# Interface chemistry of a minibinder against a UPF0033 protein

The target is a UPF0033 domain-containing protein from Shewanella.

Target sequence: MNMKTVDARGLSCPTPVVLTMQALEVAQDFKVLVDNPVALERITRMLKDKHNIVPSIENEGDDIIIHVQ

Starting binder: QNFIDILLALLRLVDDKDEMKEFLEDLKESADEQAKSEEEREKIQKAVDILLDIFNENSDDDDDDDDDDDDDEIIEEAKEEARKILND

The predicted pose of the binder on its target:
Amino acid sequence: MNMKTVDARGLSCPTPVVLTMQALEVAQDFKVLVDNPVALERITRMLKDKHNIVPSIENEGDDIIIHVQ
Amino acid sequence: QNFIDILLALLRLVDDKDEMKEFLEDLKESADEQAKSEEEREKIQKAVDILLDIFNENSDDDDDDDDDDDDDEIIEEAKEEARKILND
Repeated sequence: MNMKTVDARGLSCPTPVVLTMQALEVAQDFKVLVDNPVALERITRMLKDKHNIVPSIENEGDDIIIHVQ
Repeated sequence: QNFIDILLALLRLVDDKDEMKEFLEDLKESADEQAKSEEEREKIQKAVDILLDIFNENSDDDDDDDDDDDDDEIIEEAKEEARKILND
């Protein structure tokens, strides 16, 4: 089974948050790529506040990987 | 039509008027900076401006302080207006 990955690098708000909300409709195990801490904060806040999800965060160079499980 | 898809997703996924206004303002600014064409930018600007007017006209009046049913009606009206703009 292939894992879904949402690449939101280079996108301004609100797009990274919206793409994450859309992914939640179709998957329960996926990754979101962002490249700035503002997107990380907005996505993690939405996941915690609206969905009771605490994602795992990995850094890979300048990229941030948000793993939603 | 990346920004148009994002607008439609916001209308479907966000159910809080205050969050919706914040997302719409952000979307307008993002489209101003990153839209691929002037047509896409203008469509987003027009749609967002109309939607914000609808939400402001119906949601910041202080005589309607605990009517949650109005949010669903406001969202459906906003969806209809967005469809008109996007279908040009």

All structures and binding outcomes described here are computational estimates, and none has been measured.

## The binder helices facing target Pro14 and Val18

The first step changes binder alanine 9 to tyrosine and leucine 27 to aspartate. Predicted binding falls far behind that of the template, the best design so far and here the starting sequence. Ala9, in helix 1, rests against target Gln22, and Leu27, in helix 2, against target Pro14. The variant has no reliable placement. Crowding by tyrosine or a charge beside the nonpolar proline ring could be responsible.

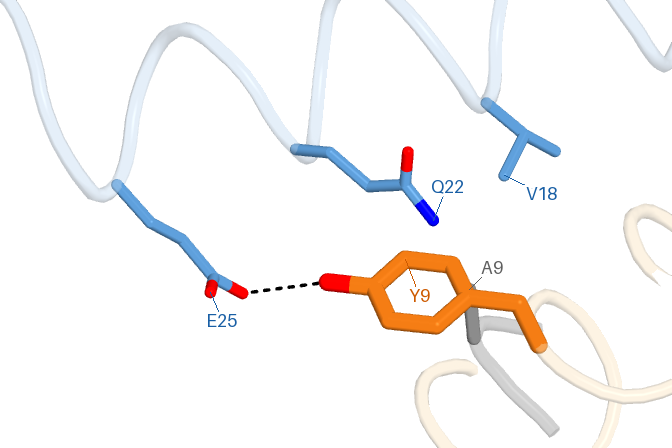
Alanine 9 to tyrosine near target Val18, Gln22 and Glu25, with the old side chain gray, the new one orange and target residues blue. Throughout, dashed lines are the polar contacts of just the one model drawn; the text goes by what most predictions agree on, which may be fewer bonds.

A binder carrying isoleucine 6 to tryptophan and glutamine 34 to serine is predicted to underperform the template severely. Ile6 lies against target Thr15 and Val18, while Gln34 hydrogen bonds to target Ser12. The indole may be too bulky, or serine too short, but the variant's position is too uncertain to tell.

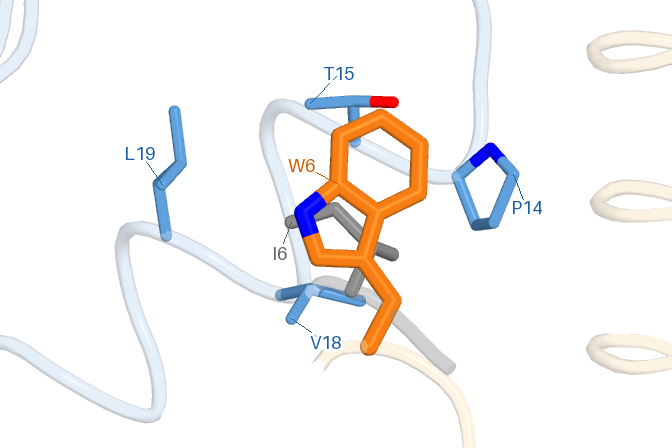
Isoleucine 6 to tryptophan near target Pro14, Thr15, Val18 and Leu19.

Changing isoleucine 6 to threonine and alanine 9 to glutamate is strongly unfavorable for modelled binding. Both edits add polarity to helix 1 where it meets target Thr15, Val18 and Gln22. No dependable complex emerges, so the new contacts and the cause of the loss are unknown.

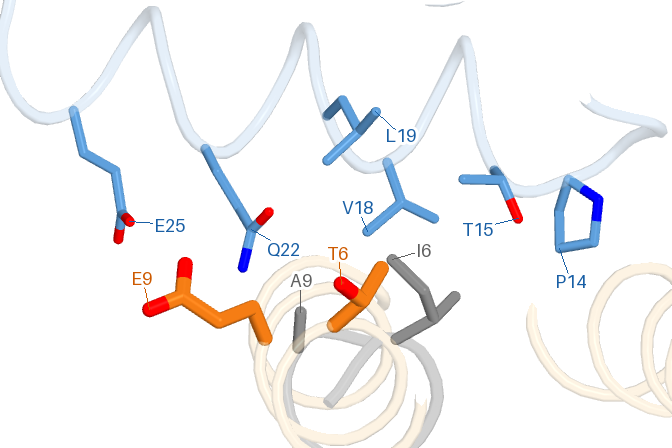
Isoleucine 6 to threonine and alanine 9 to glutamate, overlaid on the template's pose near target Thr15, Val18 and Gln22.

Editing aspartate 66 to leucine, aspartate 71 to valine and glutamate 80 to arginine yields a binder expected to grip far less firmly than the template. These positions, the first in a loop and the others in helix 4, make no steady contact with the target. The variant cannot be placed with confidence, which the contacts do not explain.

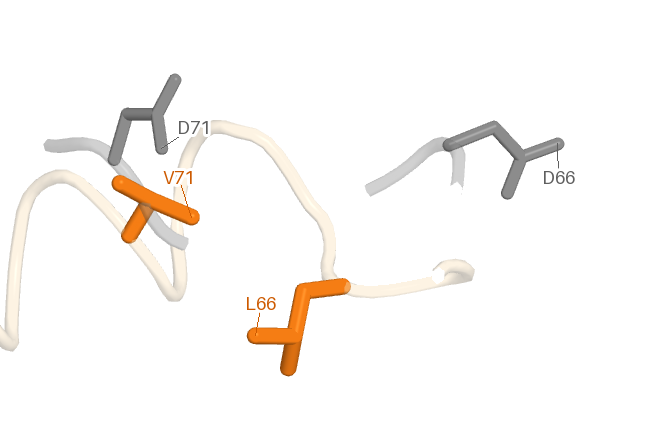
Aspartate 66 to leucine and aspartate 71 to valine, overlaid on the template's pose.

With isoleucine 6 to arginine and phenylalanine 23 to valine, computed binding trails the template's by a wide margin. Phe23, in helix 2, covers target Pro14 and Val17, and valine may be too small to replace it. Arginine brings a long, charged chain to the position facing target Thr15 and Val18. Either could account for the lack of a settled binding mode.

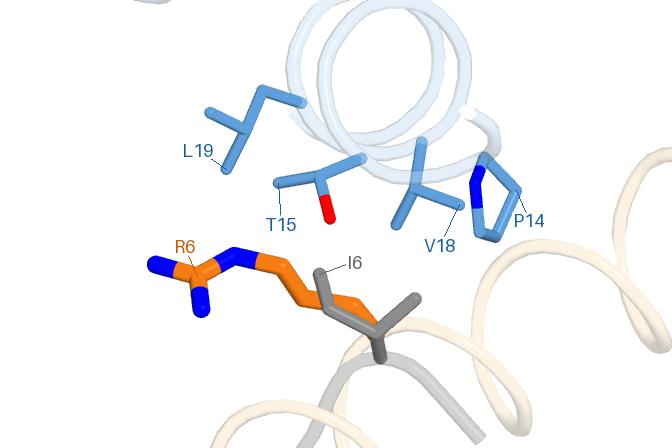
Isoleucine 6 to arginine near target Pro14, Thr15, Val18 and Leu19.

The binder with isoleucine 6 to leucine and aspartate 26 to alanine underperforms the template in predicted binding. Leu6 keeps the contacts with target Thr15 and Val18, and binder Val14 gains one with target Met21. Asp26 touches target Pro14 and forms a salt bridge with target Arg42, whereas Ala26 meets only target Cys13. The lost charge pair is the likelier cost.

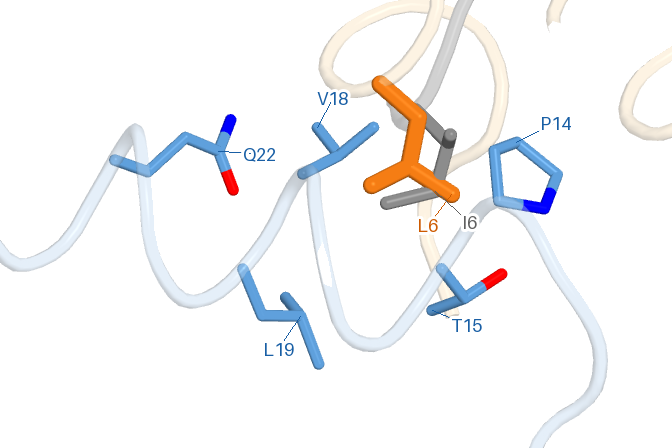
Isoleucine 6 to leucine near target Pro14, Thr15 and Val18.

Together, isoleucine 6 to valine, leucine 10 to isoleucine and phenylalanine 23 to leucine are favorable for predicted binding, and all three enter the template. Val6 still meets target Thr15 and Val18, Ile10 stays against Val18, and Leu23 keeps Pro14 while releasing Val17. Elsewhere, binder Val14 reaches target Met21, Asp16 replaces Glu19 as the binder's salt-bridge partner for target Lys50, and binder Glu22 pairs with target Arg42. Somewhat smaller hydrophobic side chains may let the helices settle into a better fit, though no single edit can take the credit.

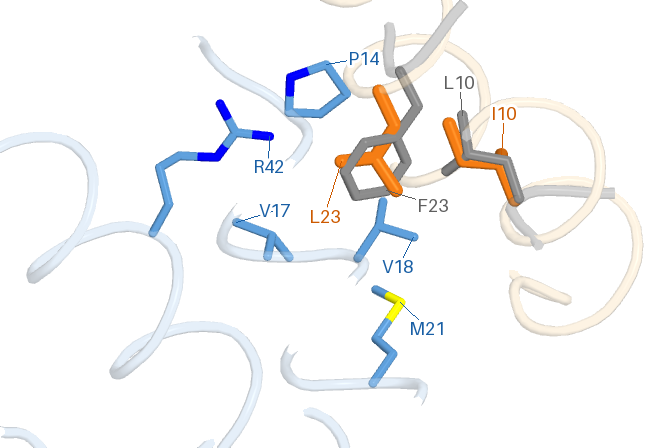
Phenylalanine 23 to leucine and leucine 10 to isoleucine near target Pro14, Val17, Val18, Met21 and Arg42.

## Target Met21 and the charged rim

Changing valine 14 to glutamate, aspartate 16 to glutamine and aspartate 26 to phenylalanine gives a much weaker predicted grip than the new template's. In the loop after helix 1, the edits put a charge in place of the nonpolar partner of target Met21 and neutralize the partner of target Lys50. Phe26 likewise cannot form a salt bridge with target Arg42. Any of these may matter, as no trustworthy arrangement is found.

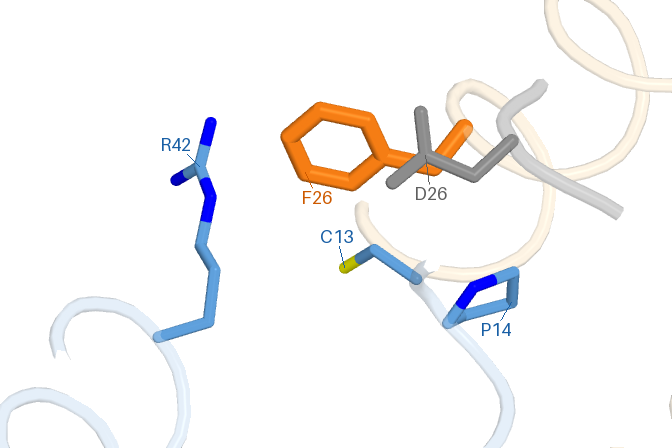
Aspartate 26 to phenylalanine near target Cys13, Pro14 and Arg42.

Modelled binding by the variant with leucine 13 to alanine, glutamate 19 to histidine and aspartate 26 to asparagine lags far behind the template's. Leu13 spans target Met21, Gln22 and Glu25, Glu19 lies along target Lys50, and Asp26 pairs with target Arg42. The new contacts are unresolved, but losing leucine's surface and the acids facing basic residues is plausibly costly.

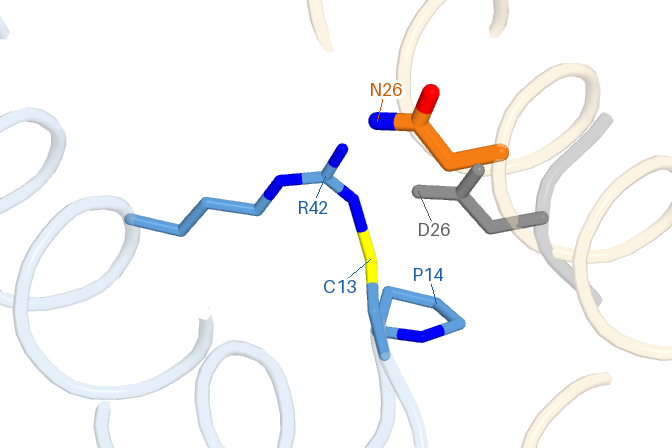
Aspartate 26 to asparagine near target Cys13, Pro14 and Arg42.

Carrying leucine 13 to histidine and leucine 23 to valine, the binder is predicted to perform far below the template. His13 retains target Met21 and Glu25 and adds a hydrogen bond to the latter, but loses Gln22. Val23 still touches target Pro14. The hydrogen bond may not repay poorer nonpolar packing, and valine is also less suited to a helix than leucine.

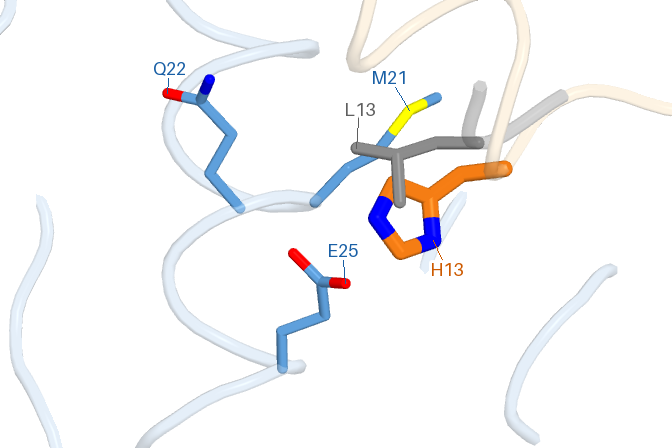
Leucine 13 to histidine near target Met21, Gln22 and Glu25.

The combination of glutamate 22 to glutamine, leucine 23 to phenylalanine and aspartate 26 to alanine is unfavorable for computed binding. Binder Glu22 pairs with target Arg42 and Arg45, while its replacement makes no lasting contact. Ala26 keeps target Cys13 and Pro14 but gives up Arg42. Phe23 spreads across target Pro14, Val17 and Val18, apparently without offsetting the lost salt bridges. Binder Val6 also leaves target Thr15, Ser30 loses its hydrogen bond to the target Cys13 backbone, and target Lys50 switches from Asp16 back to Glu19.

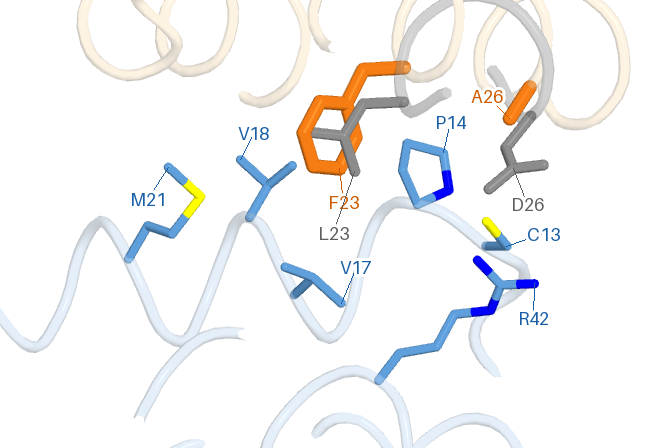
Leucine 23 to phenylalanine and aspartate 26 to alanine near target Cys13, Pro14, Val17, Val18 and Arg42.

## The target helix from Thr15 to Glu25

Editing valine 6 to threonine and aspartate 60 to glycine yields a binder expected to hold the target more firmly than the template, and both edits are carried forward. Threonine resembles valine in shape and stays against target Val18, but also forms a hydrogen bond with target Thr15. This is a plausible source of the gain. Loop position 60 has no steady target contact before or after, although an indirect contribution cannot be excluded.

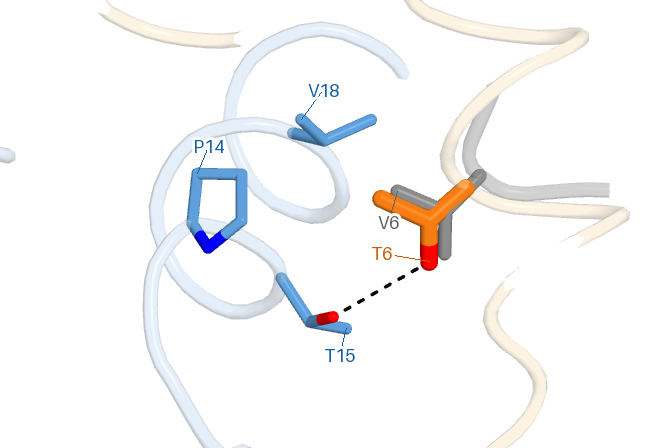
Valine 6 to threonine near target Pro14, Thr15 and Val18.

With leucine 13 to arginine and glutamate 22 to alanine, predicted binding drops far below the updated template's. Arg13 keeps target Gln22 and forms a salt bridge with Glu25, but leaves Met21, and binder Arg12 loses its own bridge to Glu25. Ala22 no longer engages target Arg42 or Arg45. The new charge pair thus seems merely to replace an existing one while other contacts disappear.

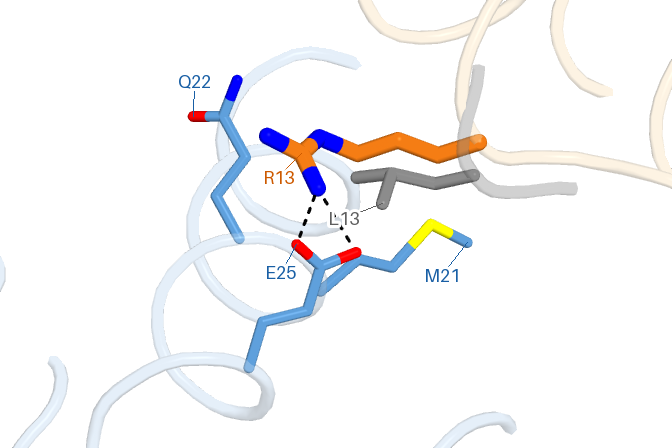
Leucine 13 to arginine near target Met21, Gln22 and Glu25.

A binder bearing arginine 12 to phenylalanine, aspartate 16 to glutamate and aspartate 26 to asparagine greatly underperforms the template in modelled binding. The edits remove the charges paired with target Glu25 and Arg42 and lengthen the acid facing target Lys50. Poorer charge complementarity is a reasonable inference, though there is no reliable structure to confirm it.

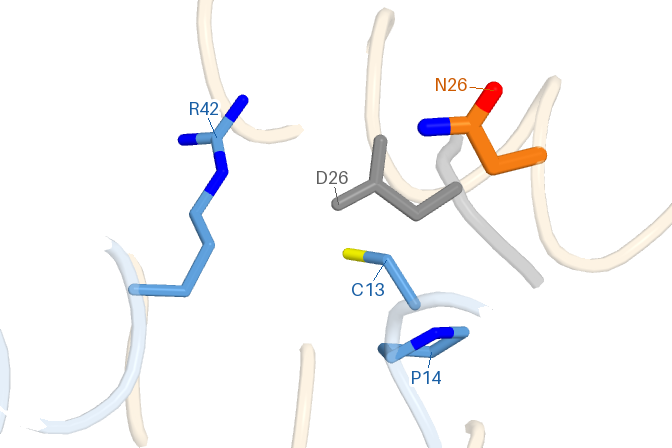
Aspartate 26 to asparagine beside target Cys13, Pro14 and Arg42.

Changing threonine 6 to valine, aspartate 16 to glutamine and serine 30 to methionine is highly unfavorable for predicted binding. Val6 only grazes target Pro14, Thr15 and Val18. Gln16 touches target Lys50 with a hydrogen bond in place of the salt bridge, and Met30 trades a hydrogen bond to the target Cys13 backbone for contact with Pro14. Binder Gln1 also loses its hydrogen bonds to target Ser12 and Thr15. New packing of Glu22 against target Arg42 and Leu23 against target Val17 appears insufficient to compensate.

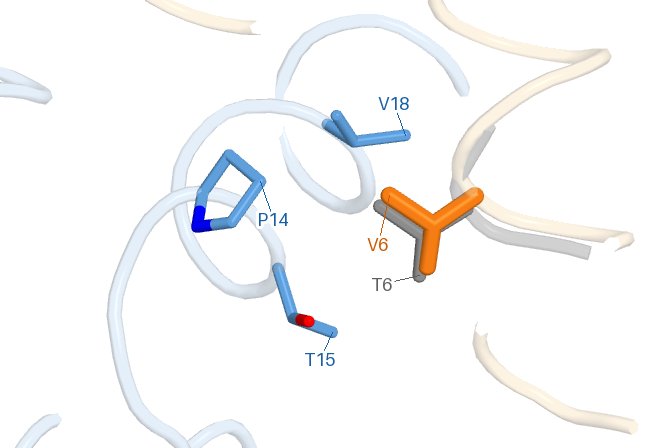
Threonine 6 to valine near target Pro14, Thr15 and Val18.

## The supporting helices and the contacts at target Gln22 and Pro14

The edits isoleucine 50 to valine and glutamate 77 to lysine give a weaker computed grip than the template's. They lie in binder helices 3 and 4, with no steady target contact in either form. The only new contact, between binder Gln1 and target Thr15, does not explain the decline.

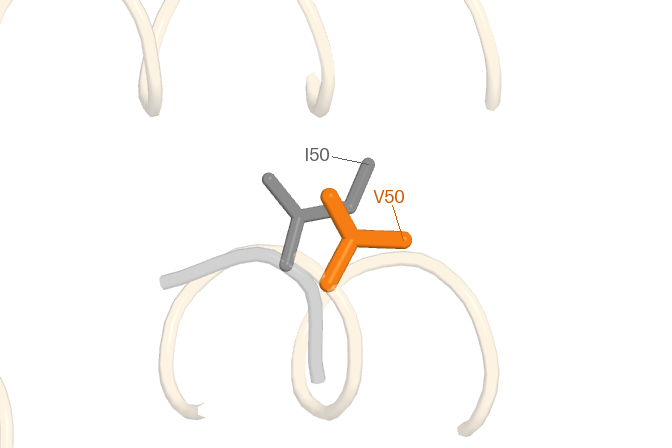
Isoleucine 50 to valine in the binder, with no target residue close enough to draw.

Predicted binding by the variant with alanine 9 to glutamate, leucine 27 to asparagine and aspartate 69 to alanine resembles that of the template, which is retained. Glu9 stays against target Gln22 and adds a hydrogen bond, Asn27 keeps target Pro14, and position 69 remains off the interface. Binder Gln1 gains packing against target Ser12 and Thr15, as does Thr6 against Pro14. Thr6 and Glu9 fare poorly together in the third step, so their tolerance here suggests a dependence on the surrounding sequence.

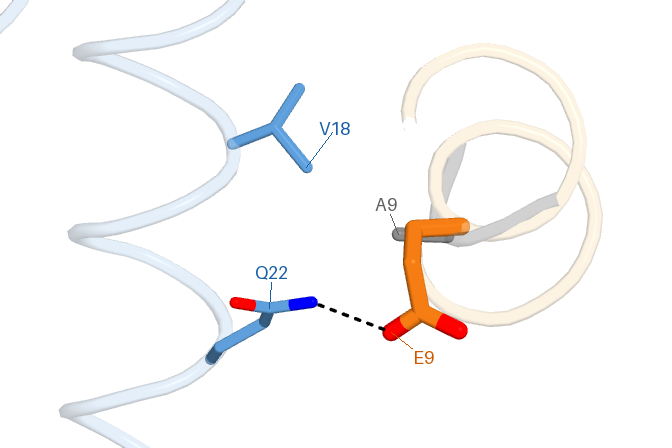
Alanine 9 to glutamate near target Val18 and Gln22.

The binder carrying glutamate 42 to arginine and isoleucine 50 to valine is predicted to underperform the template. Neither helix 3 position steadily touches the target before or after, so contacts offer no explanation. Both variants containing Val50 lose ground, hinting that Ile50 supports the binder's fold, but that edit is never tested alone.

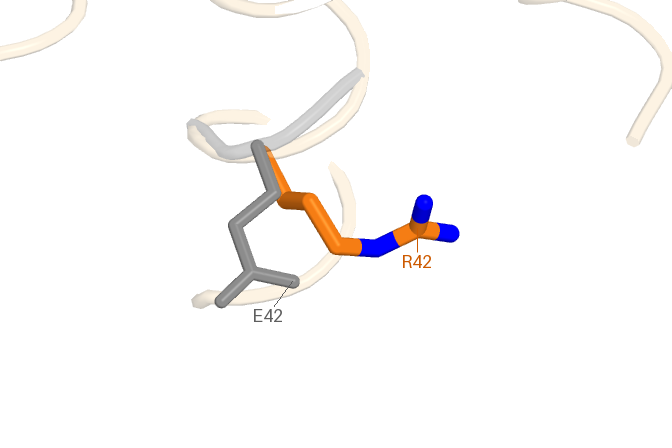
Glutamate 42 to arginine in the binder, with no target residue close enough to draw.

## The interface as a whole

The best design differs from the start by isoleucine 6 to threonine, leucine 10 to isoleucine, phenylalanine 23 to leucine and aspartate 60 to glycine. It is predicted to bind far better than the start, through a confidently modelled interface.

Final binder: QNFIDTLLAILRLVDDKDEMKELLEDLKESADEQAKSEEEREKIQKAVDILLDIFNENSGDDDDDDDDDDDDEIIEEAKEEARKILND

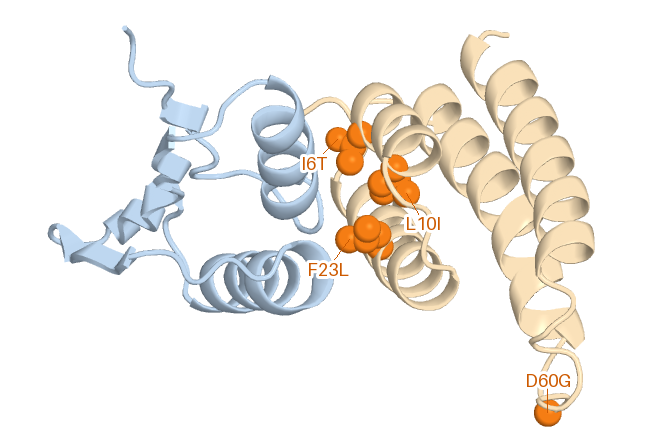
The final complex, with the target pale blue, the binder pale orange and the side chains that differ from the start as orange spheres.

The predictions favor medium-sized aliphatic side chains over the target's nonpolar patch: binder Ile10 against Val18, Leu13 and Val14 against Met21, and Leu23 and Leu27 against Pro14. At position 6 they favor a compact, branched residue, with threonine also able to hydrogen bond to target Thr15. Binder Gln1, Ser30 and Gln34 add hydrogen bonds to the target loop at Ser12 and Cys13. Around this center, the favored charges are complementary: binder Arg12 for target Glu25, Asp16 for target Lys50, Glu22 for target Arg42 and Arg45, and Asp26 for Arg42.

Because every step combines edits, the evidence for any one position is indirect. Binder positions 9 and 27 accept polar residues in one setting, whereas every variant that replaces Leu13, Asp16, Glu22 or Asp26 is predicted to bind less well. The predictions argue against neutralizing those acids, making position 13 small or polar, placing tryptophan or arginine at 6 or valine at 23, and assuming that edits away from the interface are harmless.